Client: Which surface of the UPF0225 protein CGZ93_14680 does this 67-residue minibinder cover?

The target sequence is: METSPECPCGGGTYADCCGPLLDGVRLAERAEELMRSRYTAFAVGDARHLLRTWHPRTRPESVSVDGIEWTGLEIVDTVAGTPGDEEGVVEFLAQHRIDGRPGTLHERSRFARRAGRWLYLDGAG

The starting binder is: QEEEITFTLKELLFFKMILRLANGEGEYPYGEMTKKEFRKLKRKALKNFKDRPKIVEAFEKVEKELQ

Co-folded model of the target and the binder:
């Protein structure tokens, strides 16, 4: 029996969770959904998705997606970021290993809608 | 030398560039980081990596370049 792989973000199978967003088949409706797709993009090495979902004001020239093993994601809180909002905040913990050592990406990430698209701005702080 | 280090995305991405430098993979042109931000990153990362001489050296090299 063939099954879809589990999505790295923990939100279900890849095909039912982040896959359509990374494939460009649909847009995130909520900031949290966009954030999950960006975690998955880091985990699978999809730098294009990361740059496409970065707000132009804050977008880096490039983003490296190698050298880190991502081992889990937990959403801690959300503020706004619903389909009717223009801004949102998602607080999360993303577990990783670097050079064999565990670590955590912890951020209250700001998101803004631009021309109907949720985009990552930066870490609040 | 325990964990409990947490990074923001900006910090993590800069740390990845530090790791590339430590591995001899050349310079990195990722975004702007202030001296204050860099010192915070260095302090946090070296809690777990102070026993890795190439990583320590890479942090020190970049610190000199930031003024």
């Amino acid at each position: 029996m063939e099954t879809s792989p589990e999505c790295p973000c923990g939100g279900g199978t890849y095909a039912d969770c982040c896959g359509p967003l990374l494939d460009g088949v649909r847009l995130a409706e909520r900031a949290e959904e966009l954030m999950r797709s960006r975690y998955t993009a880091f985990a699978v090495g999809d730098a294009r998705h990361l740059l496409r979902t970065w707000h132009p004001r804050t977008r880096p020239e490039s983003v490296s997606v190698d050298g880190i093993e991502w081992t889990g994601l937990e959403i801690v809180d959300t503020v706004a970021g619903t389909p009717g909002d223009e801004e949102g905040v998602v607080e999360f913990l993303a577990q990783h290993r670097i050079d064999g050592r565990p670590g955590t990406l912890h951020e209250r990430s700001r998101f803004a809608r631009r021309a109907g698209r949720w985009l990552y701005l930066d870490g609040a702080g | 030398q325990e964990e409990e280090i947490t990074f923001t995305l900006k910090e993590l991405l800069f740390f990845k560039m530090i790791l590339r430098l430590a591995n001899g993979e050349g310079e990195y042109p990722y975004g702007e980081m202030t001296k204050k931000e860099f010192r915070k990153l260095k302090r946090k990362a070296l809690k777990n990596f102070k026993d890795r001489p190439k990583i320590v050296e890479a942090f020190e090299k970049v610190e000199k370049e930031l003024q």

Consultant: It covers an exposed strand edge, a neighbouring hydrophobic patch and the flanking loops. The binder's N-terminal segment pairs with the backbone of target T104 and H106, its first helix lies across target F42, I68, W70 and I98, and its second helix and the following loop meet target D99 and R101. All structures and binding effects discussed here are computed, not measured.

Client: Call the best design so far the template. What does the substitution E4T do to the starting binder?

Consultant: E4, in the N-terminal loop, has no lasting contact with the target. Predicted binding is about the same. Threonine rests against target G103, while binder Y30 loses its contact with target P60. The template stays.

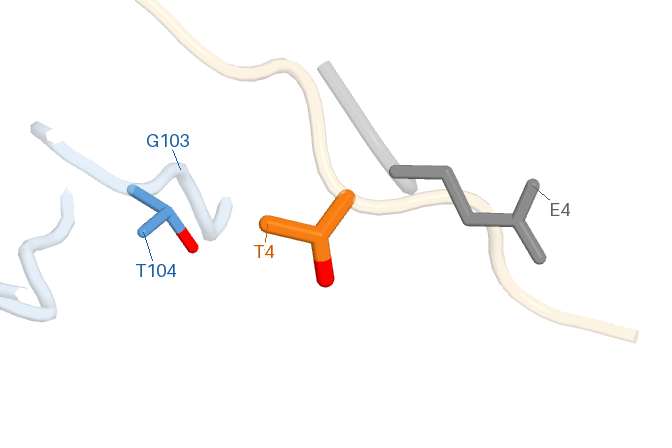
E4T near target G103 and T104, with the old side chain gray, the new one orange and target residues blue. In every panel, a dashed line is a polar contact in that particular model; some don't hold up in repeat predictions, and the text doesn't count them.

Client: What about L12F?

Consultant: L12, in the first helix, sits against target I68, W70 and H96. Predicted affinity hardly changes. Phenylalanine meets the same residues, suggesting that the site accepts a larger hydrophobic group without rewarding it. Leucine stays.

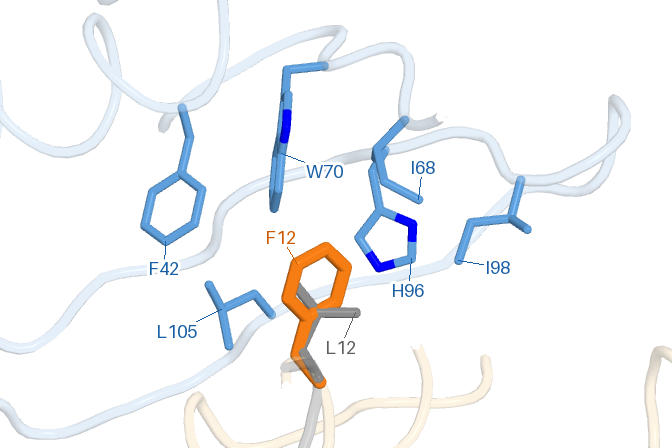
L12F among target F42, I68, W70, H96, I98 and L105.

Client: How does F7P fare?

Consultant: F7 makes the backbone hydrogen bonds to target T104 and H106. The substitution is predicted to weaken binding, and the mutant cannot be placed reliably. Proline lacks an amide hydrogen and restricts the backbone, so it probably disrupts the pairing.

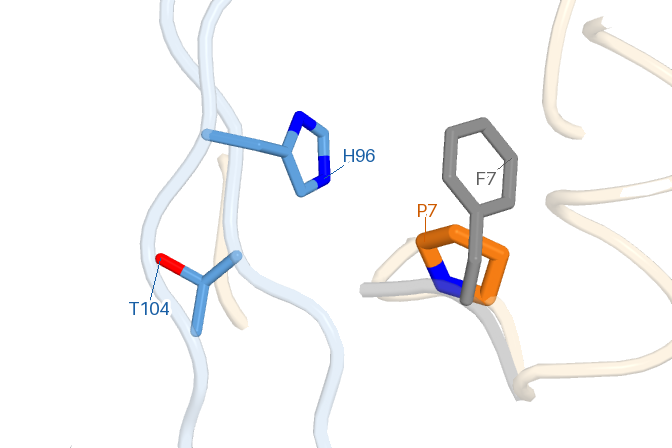
F7P beside target H96 and T104.

Client: And T8H/I55S?

Consultant: T8, just before the first helix, grazes target L105, H106 and E107, while I55 in the third helix has no regular target partner. Predicted binding is much weaker, with no dependable bound structure. Histidine might crowd the strand, or serine might loosen the binder's fold; the two effects cannot be separated.

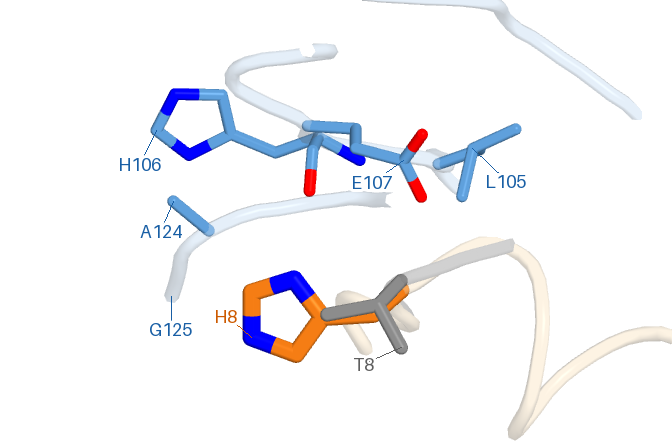
T8H near target L105, H106 and E107.

Client: What happens with L9F/L19N?

Consultant: Both are in the first helix. L9 nestles among target F42, W54, L105 and Y120 and makes a backbone hydrogen bond to target E107; L19 only brushes target I98. Predicted affinity decreases, and the binder's placement becomes uncertain. The ring may be too bulky for that pocket, or asparagine may destabilize the helix.

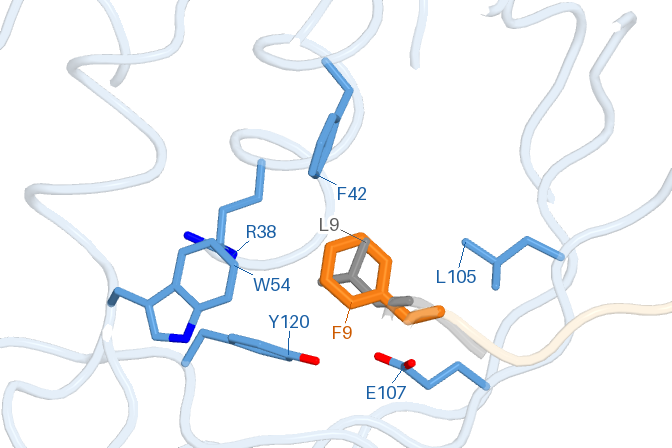
L9F among target F42, W54, L105 and Y120.

Client: What does K16L do?

Consultant: K16, in the first helix, hydrogen bonds to target S64 and the backbones of S64 and D66, and lies against target S64 and I68. The substitution is predicted to strengthen binding, making this mutant the template. Leucine gives up the hydrogen bonds but keeps the I68 contact, and binder Y30 leaves target P60. A nonpolar side chain probably suits the edge of this patch better than a charge that must shed water.

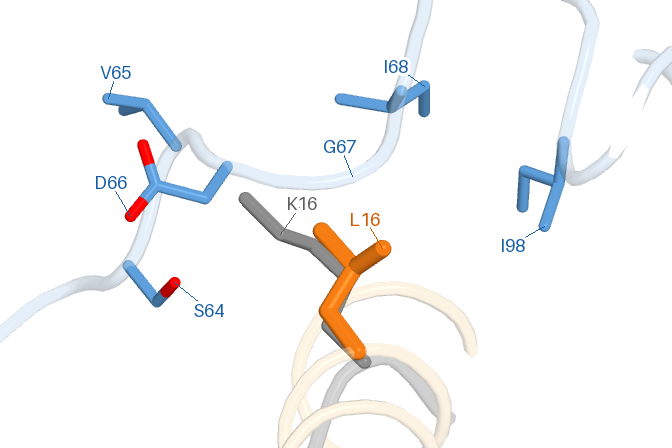
K16L beside target S64, D66, I68 and I98.

Client: On that template, what about L9T/F49E?

Consultant: L9 occupies its largely aromatic pocket, and F49, in the second helix, leans on target I98 and R101. Predicted binding is essentially unchanged, so neither is kept. T9 loses the pocket contacts but keeps the backbone bond to target E107 and adds another hydrogen bond to it, while E49 forms a salt bridge with target R101. Contacts along the strand rearrange, and binder F15 leaves target I98. Polar gains may offset the lost packing.

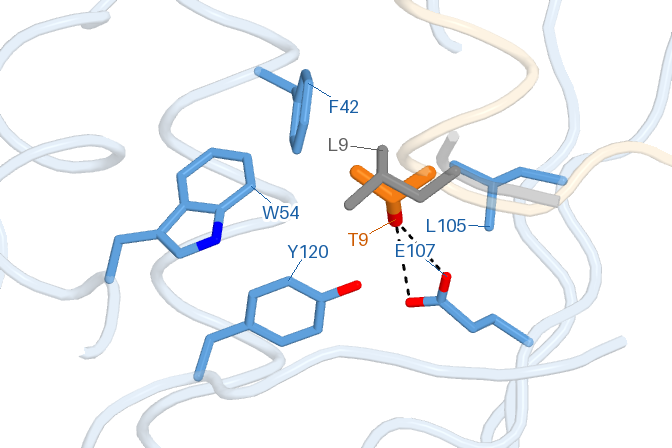
L9T with target F42, W54, L105, E107 and Y120.

Client: How about E4V/R20I?

Consultant: In this template, E4 touches target G103 and hydrogen bonds to target T104, while R20, in the first helix, skims target S64. Predicted affinity decreases sharply, and no trustworthy complex emerges. Both substitutions put branched, nonpolar groups near polar surface, which may be costly, but neither can be singled out.

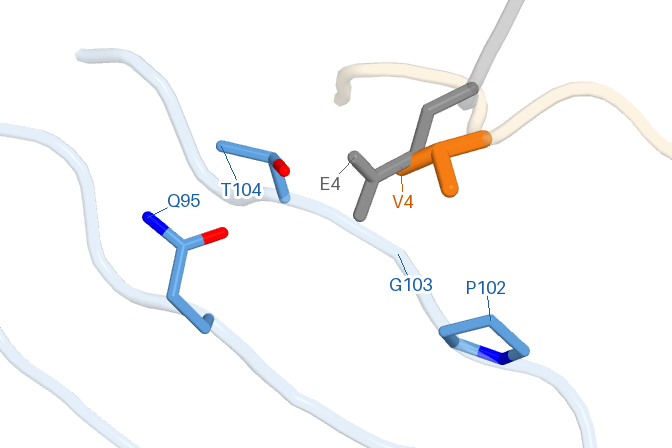
E4V near target Q95, P102, G103 and T104.

Client: And T8N/R20K?

Consultant: Both original residues make only glancing contact, T8 with target L105 through E107 and R20 with target S64. Predicted binding is stronger, and the pair enters the template. N8 sits as lightly as threonine did, whereas K20 forms a salt bridge with target D66. That charge pairing is a plausible explanation, although the substitutions are not assessed separately.

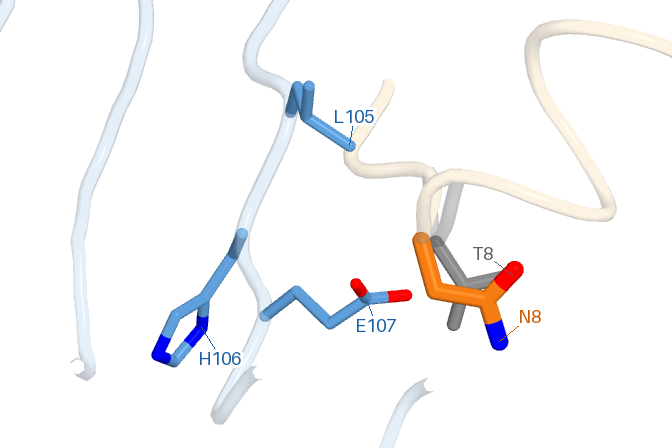
T8N beside target L105, H106 and E107.

Client: What does E4T do in this setting?

Consultant: Here E4 has its contact with target G103 and its hydrogen bond to target T104. Predicted affinity holds level, and the template is unchanged. Threonine keeps the former and drops the latter, while binder E2 picks up target P102. That hydrogen bond seems dispensable.

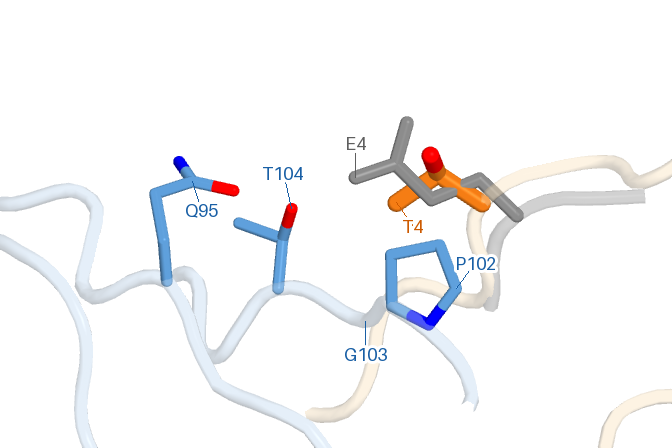
E4T with target Q95, P102, G103 and T104.

Client: What about N48F?

Consultant: N48, in the second helix, hydrogen bonds through its backbone to target R101. The substitution is predicted to leave binding much as it is, and is not retained. Phenylalanine makes the same bond, which presumably depends little on the side chain.

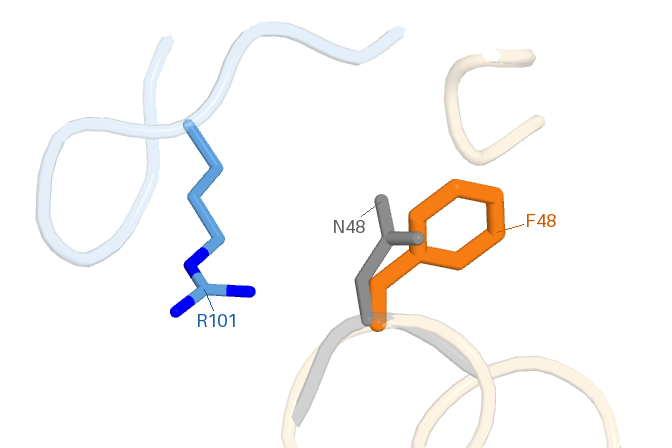
N48F beside target R101.

Client: How does E4T/F49W compare?

Consultant: E4 meets target G103 and T104, and F49 lies against target I98 and R101. Predicted affinity increases, and both substitutions are carried forward. T4 keeps only the G103 contact, W49 reaches target D99 as well as I98 and R101, and binder K20 gains a hydrogen bond to target S64. Since E4T alone is neutral on the same template, the broader tryptophan ring probably supplies the gain.

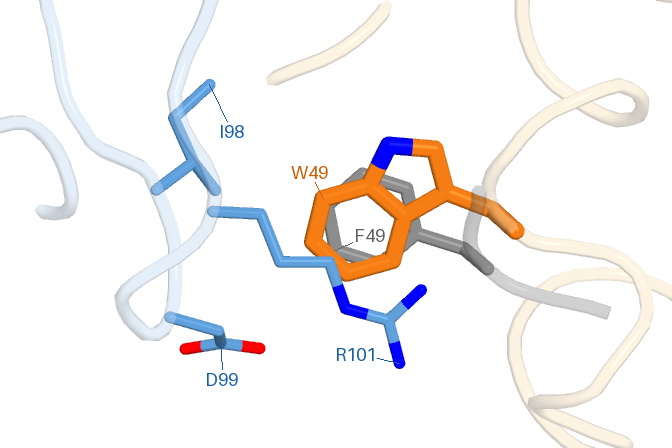
F49W against target I98, D99 and R101.

Client: From there, what does W49F/R52S do?

Consultant: W49 covers target I98, D99 and R101. R52, in the following loop, forms a salt bridge with target D99 while sitting near the like charge of target R101. The pair is predicted to weaken binding. F49 touches only R101, and S52 finds no stable partner. Reduced ring coverage and the missing salt bridge could both contribute.

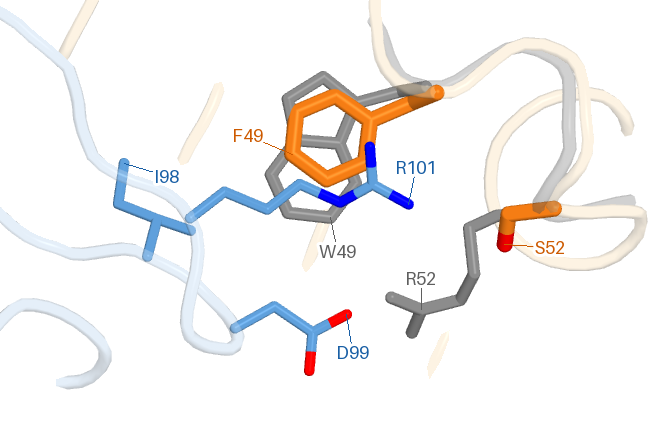
W49F/R52S near target I98, D99 and R101.

Client: And M17A?

Consultant: M17 is in the first helix but makes no persistent target contact. Predicted binding stays about level, so the template keeps methionine. Alanine makes no contact either, though binder K20 loses its hydrogen bond to target S64. This side chain appears to matter little to the interface.

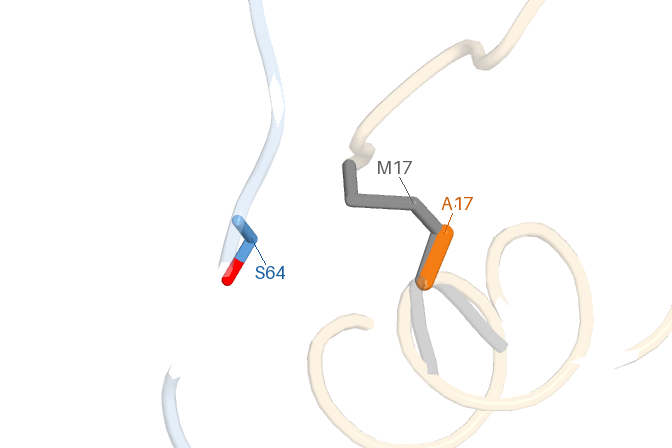
M17A with target S64.

Client: What happens with L9E/L12N?

Consultant: L9 sits among target F42, W54, L105 and Y120, and L12 now contacts target I68, W70, H96 and L105. This mutant is predicted to weaken binding greatly, and its position on the target is unresolved. Burying a charge and an amide in the main hydrophobic patch is probably expensive, though their shares are unknown.

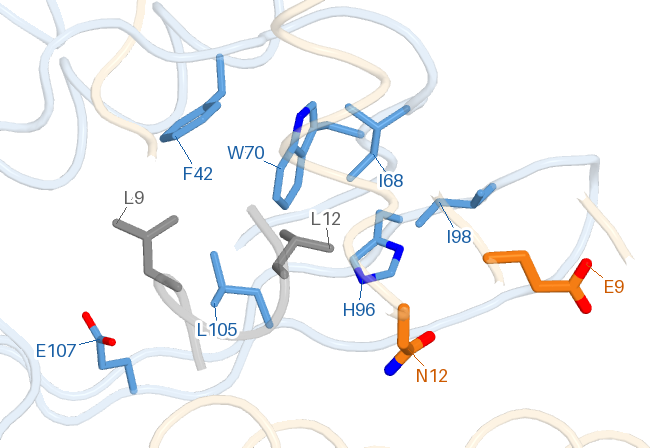
L9E/L12N laid onto the template's pose, near target F42, I68, W70, H96 and L105.

Client: What about F15D?

Consultant: F15, in the first helix, rests on target I98. Predicted binding is far weaker, with no reliable arrangement to inspect. Aspartate would put a charge against a nonpolar side chain and is also a poor helix former, either of which could explain the loss.

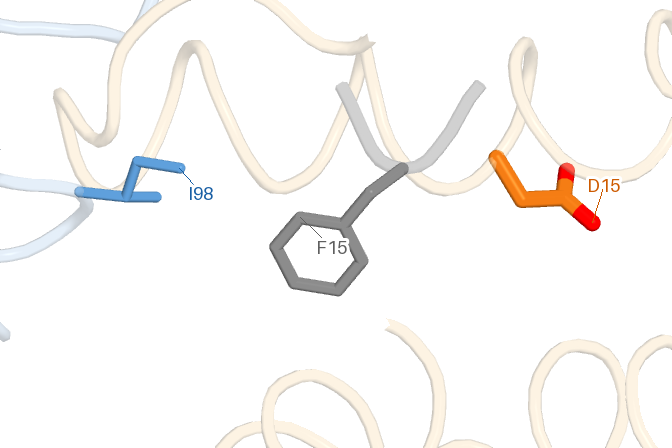
F15D laid onto the template's pose, beside target I98.

Client: And F15Q/L19F?

Consultant: F15 contacts target I98, which L19, a helical turn away, only just reaches. Predicted affinity decreases steeply, and the bound geometry is uncertain. A ring at binder position 19 apparently cannot replace the one at 15, and it may cause crowding of its own.

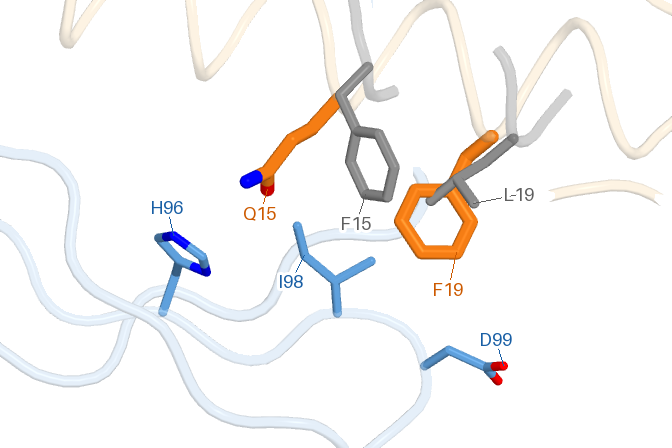
F15Q/L19F near target H96, I98 and D99.

Client: How does W49F/R52F fare?

Consultant: W49 spans target I98, D99 and R101, and R52 pairs with target D99. Predicted binding is weaker. Both phenylalanines settle against target R101 alone, while binder N48 loses its backbone hydrogen bond and binder D51 its salt bridge to that arginine. The added ring seems a poor exchange for the polar network and tryptophan's reach.

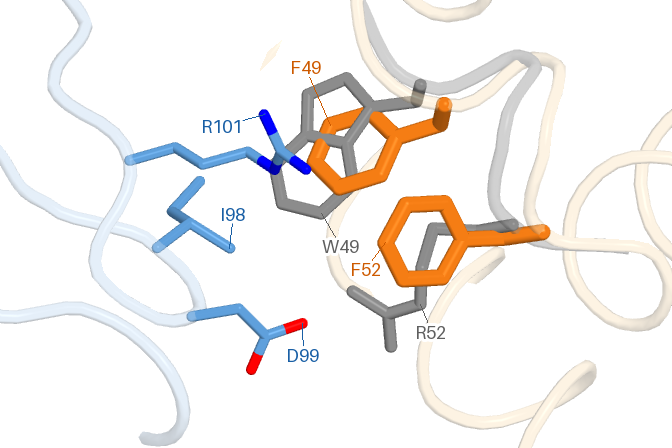
W49F/R52F beside target I98, D99 and R101.

Client: What does N8T/K20R do?

Consultant: In this template, N8 lies against target E107, and K20 bonds to target S64 and D66. Predicted affinity decreases on restoring the starting residues. T8 only grazes the strand, and R20 brushes S64 without a salt bridge. This supports the value of N8 and K20 together, without separating them.

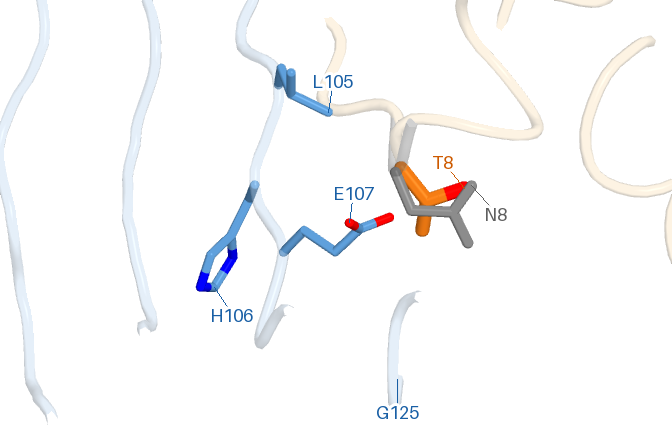
N8T near target L105, H106, E107 and G125.

Client: Which design comes out best overall?

Consultant: The template carrying E4T/T8N/K16L/R20K/F49W. Its predicted binding is much stronger than the starting binder's, and its interface is modelled with confidence.

Its sequence is: QEETITFNLKELLFFLMILKLANGEGEYPYGEMTKKEFRKLKRKALKNWKDRPKIVEAFEKVEKELQ

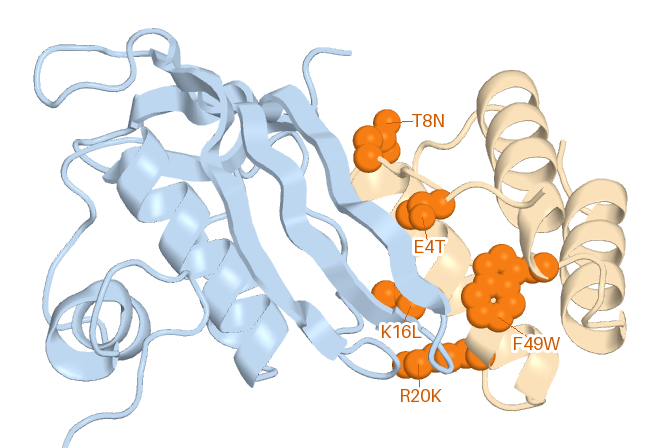
The whole final complex, with the target pale blue, the binder pale orange and the side chains that differ from the start as orange spheres.

Client: So what does this target want from a binder?

Consultant: The predictions favor an extended segment whose backbone, at binder positions 5 and 7, pairs with target T104 and H106. They then favor a nonpolar helix face, with binder L9, L12, L13, F15 and L16 covering the patch from target F42 and W54 to I68 and I98. There is some latitude: position 12 accepts phenylalanine, and threonine at 9 is tolerated alongside F49E.

At the rim, they favor binder K20 facing target D66, together with binder N8. Around target D99 and R101, they prefer a broad ring at binder position 49, with binder D51 and R52 supplying complementary charges. Binder positions 17 and 48, and threonine versus glutamate at 4, appear to matter little.

The predictions argue against proline in the paired segment, a charged or polar replacement for binder F15, making binder positions 9 and 12 polar together, and giving up binder W49 and R52 at once. They also warn against assuming that light contact makes a position free to change, since T8H/I55S and E4V/R20I both bring large predicted losses.